A tryptophan set in a β-strand is the most distinctive residue of this site on SMPI, proteinase inhibitor I36 from Streptomyces. The binder is a nanobody of 113 residues. Nothing here was tested at the bench: the structures and all effects on binding are a model's predictions.

The target, which may be one domain of the protein, is: MRKTFLAATLAATALVPATAPTSGAAPAAPQEPTAQEHSRSAPRSAPAGLAPCGAGQLCLWAKSDFTGARQVHELSTVDIESCVPLPAGHHAQALVNRTGRPVTTYQSAECAETGEFETYPGGGTWVPRSPYAVRAFKIWES

The starting nanobody is: DVQLQASGGGSVQAGGSLRLSCVASQNISYDSIMGWYRQVPGSQRERVALIFLEDTDYAGSVEGRFTISRDNAKNSIYLQMNNLKPEDSAVYYCRANEDDDYWGQGTQVTVSS

Numbering runs sequentially along each chain and follows no antibody scheme. The tryptophan is the target's W126, and the site also takes in its V96, R98, the loop from G49 to C53, and the loop holding D65 and F66. Every swap is in the binder, and each design is compared with the incumbent, the best so far.

If the variant with D55N and E98D were built, would it outbind the starting nanobody? Probably not; it is predicted to fall short. In CDR2, N55 rests on the target's W126 as the aspartate did. In CDR3, E98 had a backbone hydrogen bond to the target's R70, which D98 loses as the binder shifts. That loss may matter, though the swaps cannot be judged separately.

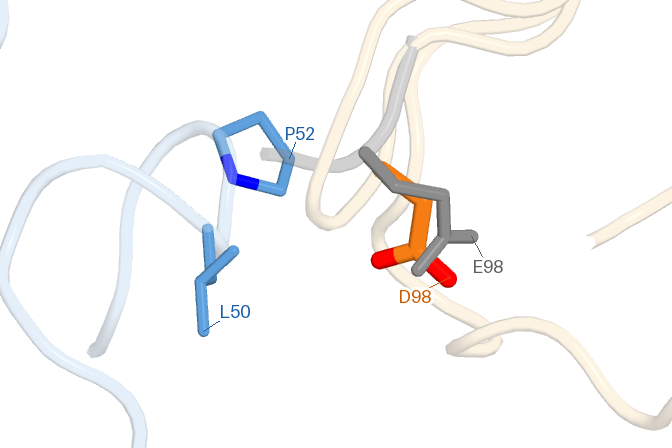
E98D near the target's L50 and P52, with the old binder overlaid on the new pose, the old side chain gray, the new one orange and target residues blue. These views use one predicted model apiece and draw its polar contacts as dashes; only those that persist from model to model count as bonds in the text.

Are I33W and D99Y expected to raise affinity or lower it? They are expected to lower it sharply, and the model cannot place the binder reliably. I33 in CDR1 nestled against the target's P52, W61 and F66, while D99 in CDR3 lay against the target's L50 with a hydrogen bond between backbones. Large rings may not fit in one or both places.

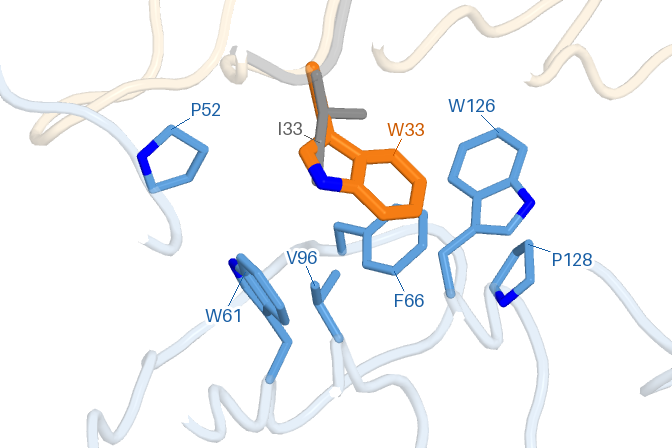
I33W overlaid on the earlier pose, among the target's P52, W61 and F66.

True or false: S29R, D31S and R95A change predicted binding very little. False; it deteriorates greatly, with no dependable binding position. In CDR1, S29 touched the target's A51 and D31 formed a salt bridge with its R98. R95, at the base of CDR3, hydrogen-bonded to the backbone of the target's D65 and F66. Alanine cannot make those bonds, nor serine the salt bridge, so there are several plausible causes.

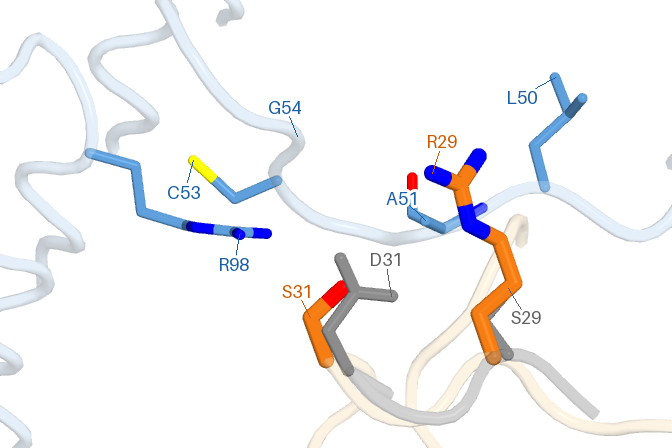
S29R and D31S overlaid on the earlier pose, near the target's A51 and R98.

Would a nanobody carrying I33L and D99G beat the incumbent? Probably not; it is predicted to fall far short, again without a settled pose. Leucine branches differently from isoleucine and may sit poorly against the target's P52, W61 and F66. Glycine could loosen the stretch of CDR3 that paired with the target's L50.

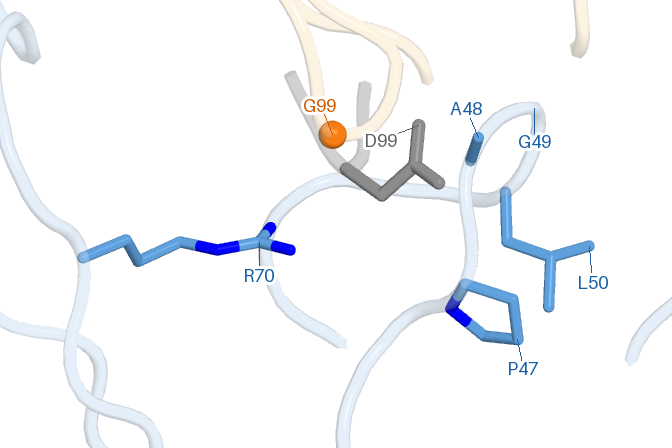
D99G near the target's G49, L50 and R70.

Should D31N with D55N enhance affinity or reduce it? The pair is expected to enhance it, and becomes the incumbent. N31 trades the salt bridge for a hydrogen bond to the target's R98, and also bonds to the backbone of its L50, A51 and C53. Unlike a carboxylate, an amide can donate to backbone carbonyls, which may explain the gain. N55 stays on the target's W126. As the pose moves, the binder's F52 reaches the target's R98 and its N97 loses a bond to the target's F66.

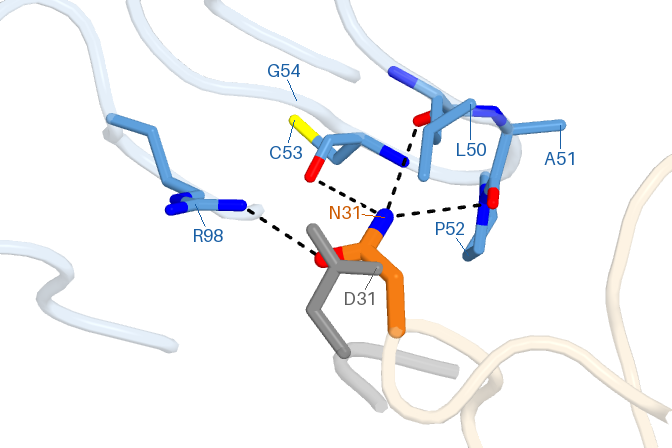
D31N beside the target's L50, A51, C53 and R98.

True or false: N31D and N97D leave modelled binding much as it is. False; it becomes far weaker. D31 recovers the salt bridge with the target's R98 but gives up the backbone bonds. In CDR3, D97 gains a hydrogen bond to the target's W61, yet brings a charge beside the nonpolar P52 and F66 there, which may cost more than the bond earns.

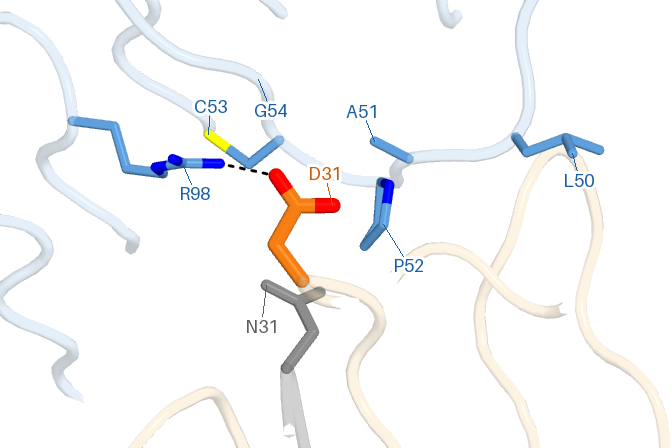
N31D near the target's A51, C53 and R98.

If S32G, I51G and F52L were made together, would the result bind better than the incumbent? Probably not; the prediction is weaker binding. L52 in CDR2 keeps the target's V96 and W126 but no longer reaches its R98, and N31 loses its bond to the target's L50. S32 and I51 only grazed the target, so the glycines may act by loosening CDR1 and CDR2.

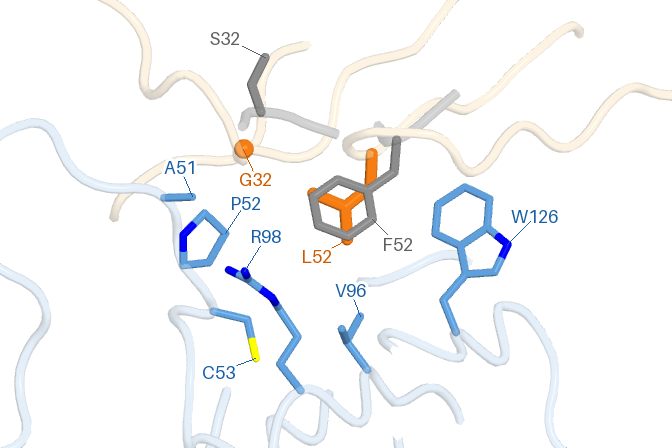
F52L and S32G near the target's P52, V96, R98 and W126.

Are F52Y, N97G and E98D likely to help affinity or hurt it? They are expected to hurt it. Y52 holds on to the target's V96 and W126 and adds a hydrogen bond to the backbone of its C53. But the binder shifts, and N31's original bonds to that loop give way to a backbone pairing with C53. G97 and D98 only skim the surface, and the glycine may leave CDR3 too flexible.

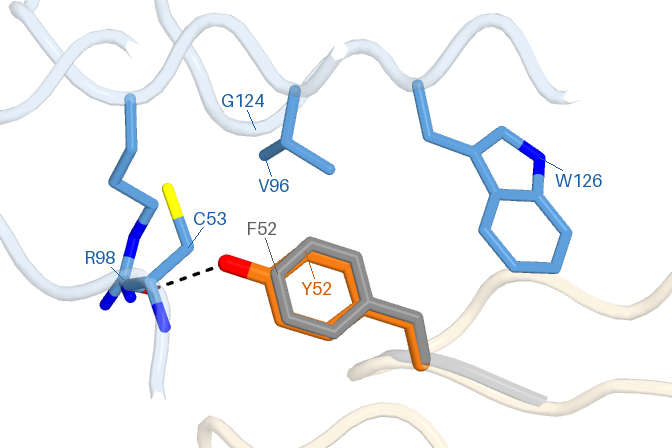
F52Y near the target's C53, V96 and W126, with the old binder overlaid on the new pose.

True or false: N31S and L53R make little difference to predicted binding. False; it drops steeply. S31 still hydrogen-bonds to the target's R98 but is apparently too short to bond with the loop backbone. R53 in CDR2 puts a positive charge close to that same arginine, where repulsion is likely, and the binder's F52 loses touch with it.

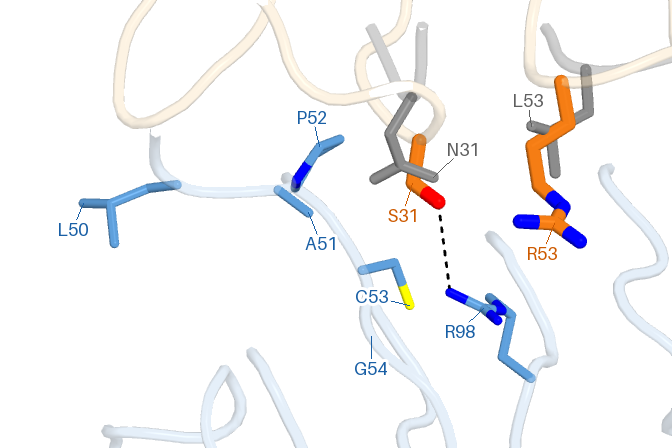
N31S and L53R around the target's R98 and its L50 to G54 stretch.

Would N55M and R95N, built into the incumbent, improve on it? Probably not; computed binding falls far behind. M55 lies on the target's W126 much as asparagine did. N95, however, makes no lasting contact where arginine reached the backbone of the target's D65 and F66, and N31's backbone bonds vanish as the pose moves. Both replacements of R95 have come with large losses, suggesting that its reach matters.

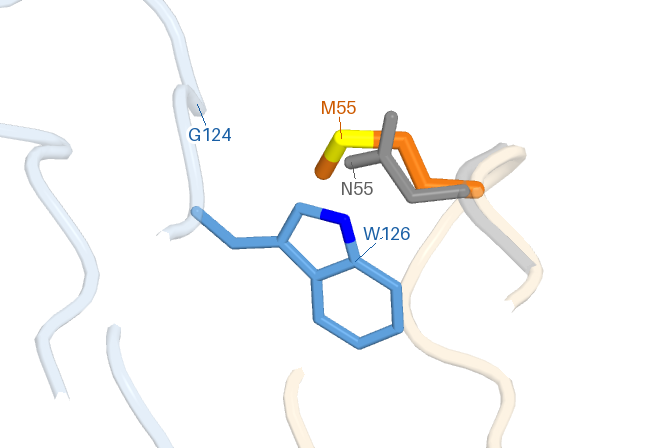
N55M by the target's G124 and W126, with the old binder overlaid on the new pose.

Is the combination F52Y, N97V and E98D expected to strengthen binding or weaken it? It is expected to strengthen it, and all three swaps are carried forward. Y52 sits on the target's V96 and W126, and R95 gains a hydrogen bond to its T67. This design differs from the earlier F52Y one only at 97, so valine suits that position better than glycine here. It just brushes the target's P52, W61 and F66, and may help by stiffening CDR3 beside that nonpolar patch.

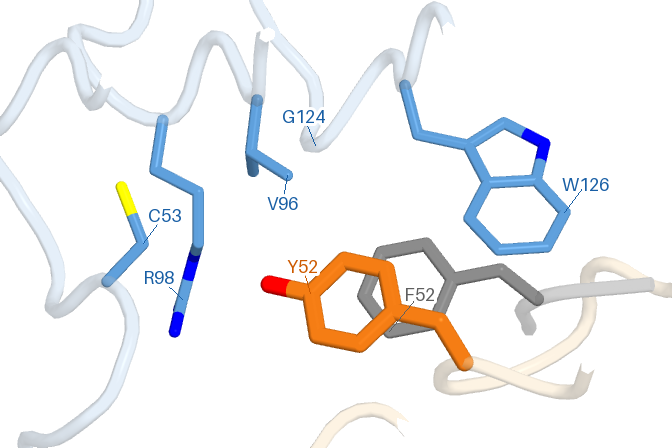
F52Y near the target's V96, R98 and W126.

True or false: N31D and Y52L have little effect on predicted binding. True, so the incumbent stays. D31 exchanges backbone bonds for the salt bridge with the target's R98, and L52 covers its V96 and W126 as tyrosine did. In a shifted pose, the binder's S32 bonds to the backbone of the target's L50, perhaps compensating. Aspartate at 31 is thus tolerable in this setting, which casts more suspicion on D97 in the earlier loss.

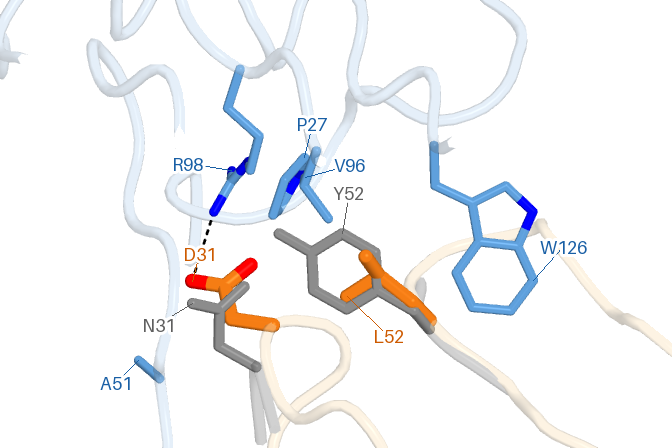
N31D and Y52L near the target's A51, V96, R98 and W126, with the old binder overlaid on the new pose.

Supposing L50F and D101G were made, would the variant overtake the incumbent? Probably not; it is predicted to be far worse, with no trustworthy pose. The binder's L50 in CDR2 fitted among the target's D65, F66 and W126, where a rigid ring may be too bulky. D101 hardly met the target's T67, but glycine there could unsettle CDR3.

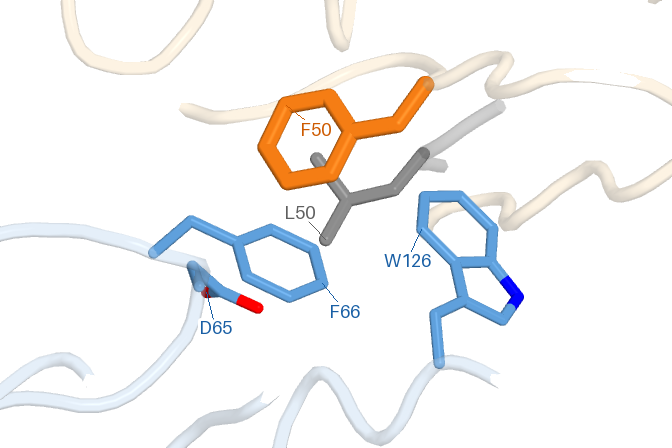
L50F among the target's D65, F66 and W126.

Should Y30I and T56P push affinity up or down? Up, by the model's estimate, and this design takes over as incumbent. Position 30 in CDR1 has no steady contact before or after, and position 56 in CDR2 only grazes the target's W126, so their own contacts do not explain the gain. Proline may brace the loop. Elsewhere, V97 settles on the target's F66 and D98's backbone bonds to its R70, while I33 leaves its P52 and W61.

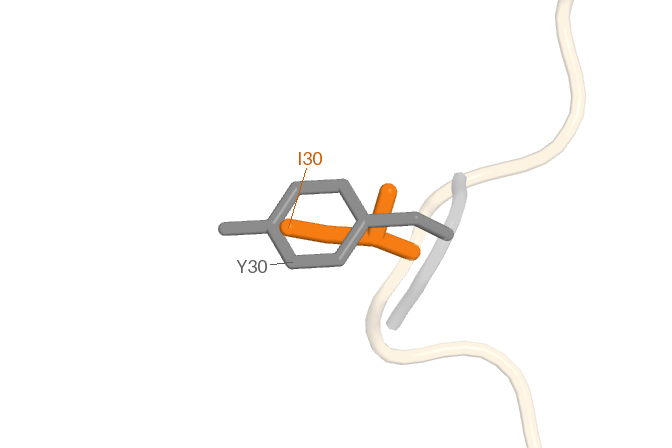
Y30I, with the old binder overlaid on the new pose and no target residue near enough to draw.

True or false: L50Y and N55W scarcely alter computed binding. False; it worsens greatly. Y50 keeps leucine's partners and adds a hydrogen bond to the backbone of the target's D65, while W55 spreads over its G124 and W126. Yet the binder shifts, and V97 comes off the target's W61. The added contacts do not account for the loss; the larger rings may pry the surfaces out of register.

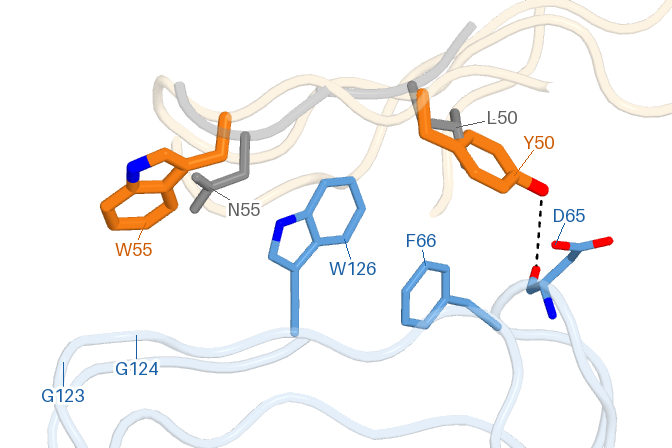
L50Y and N55W near the target's D65, F66, G124 and W126.

Would a variant with Y52M, D57S and D99R bind more tightly than the incumbent? Probably not; it is predicted to trail by a wide margin. M52 still covers the target's V96 and W126, but S57 in CDR2 forfeits the salt bridge to its R129. R99 touches the target's A51 and reverses a charge near its R70. In the shifted pose, N55 also leaves the target's W126. Removing acids near arginines is a plausible cause.

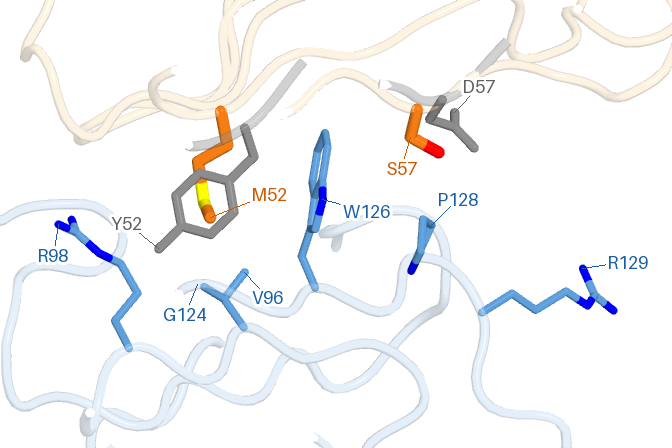
Y52M and D57S near the target's V96, W126 and R129.

Are N31D, Y52L and P56T expected to add affinity or take it away? They are expected to take it away. N31, by now only in light contact, gives way to a salt bridge with the target's R98, and L52 keeps its V96 and W126. But the pose moves, and S29 and D98 lose their hydrogen bonds to the target's A51 and R70. The first two swaps were neutral earlier, so losing the proline may matter, though it is not isolated.

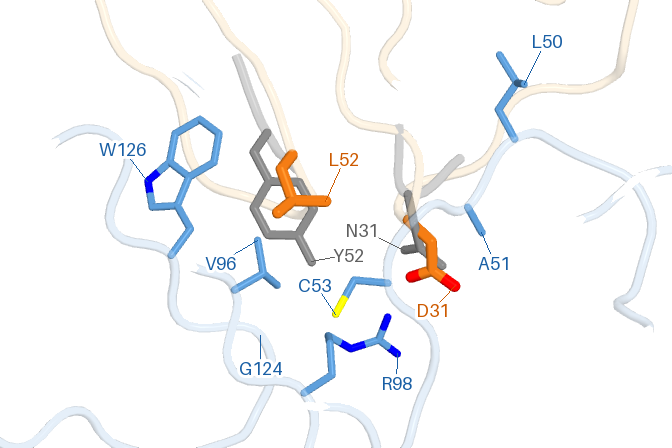
N31D and Y52L near the target's A51, V96, R98 and W126.

True or false: S32N and L50K barely change predicted binding. False; it deteriorates badly, and the model finds no reliable placement. S32 only brushed the target's A51 and P52. Lysine at the binder's position 50 might seem a partner for the target's D65, but it would also bury a charge against that chain's F66 and W126.

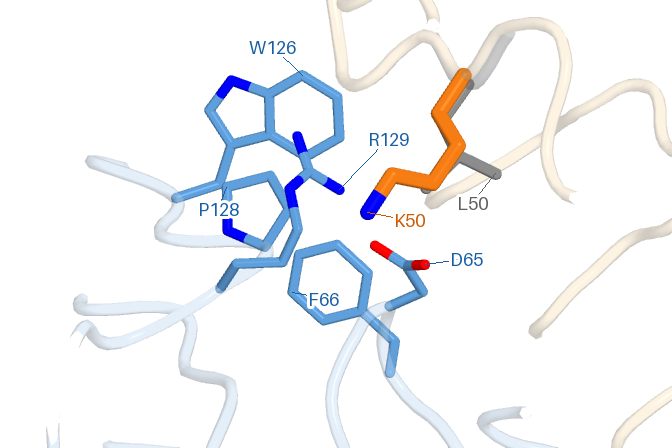
L50K overlaid on the earlier pose, among the target's D65, F66 and W126.

The best design overall carries Y30I, D31N, F52Y, D55N, T56P, N97V and E98D. It is predicted to bind far better than the start, with a confidently modelled interface.

Its sequence is: DVQLQASGGGSVQAGGSLRLSCVASQNISINSIMGWYRQVPGSQRERVALIYLENPDYAGSVEGRFTISRDNAKNSIYLQMNNLKPEDSAVYYCRAVDDDDYWGQGTQVTVSS

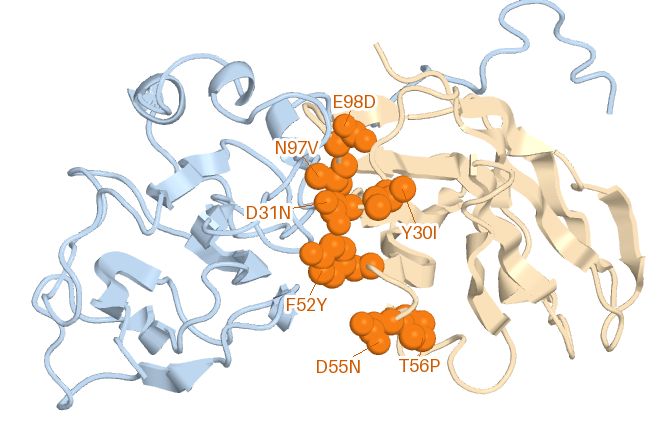
The whole final complex, with the target pale blue, the binder pale orange and the side chains changed from the start as orange spheres.

The predictions favor a binder that gathers CDR2 around the target's W126, using leucine at 50, a side chain with a nonpolar face such as tyrosine at 52, and N55 and D57 alongside. The target's F66 is met by the binder's L50, I33 and V97, all aliphatic and modest in size. Polar anchors surround this core: the binder's R95 bonds to the target's D65, F66 and T67, its framework R47 pairs with the target's D65, and its D57 with the target's R129. The binder's S29 and the backbone of its D98 bond to the target's A51 and R70. Asparagine is favored at 31, though aspartate can be tolerated, and I30 with P56 helps despite little contact.

The predictions disfavor designs with rings or lysine at the binder's position 50, a shortened R95, replacements for I33, new glycines in the loops, an acid at 97, or arginines beside the target's own. Since swaps always came in groups, these cautions are inferences from the combinations tried.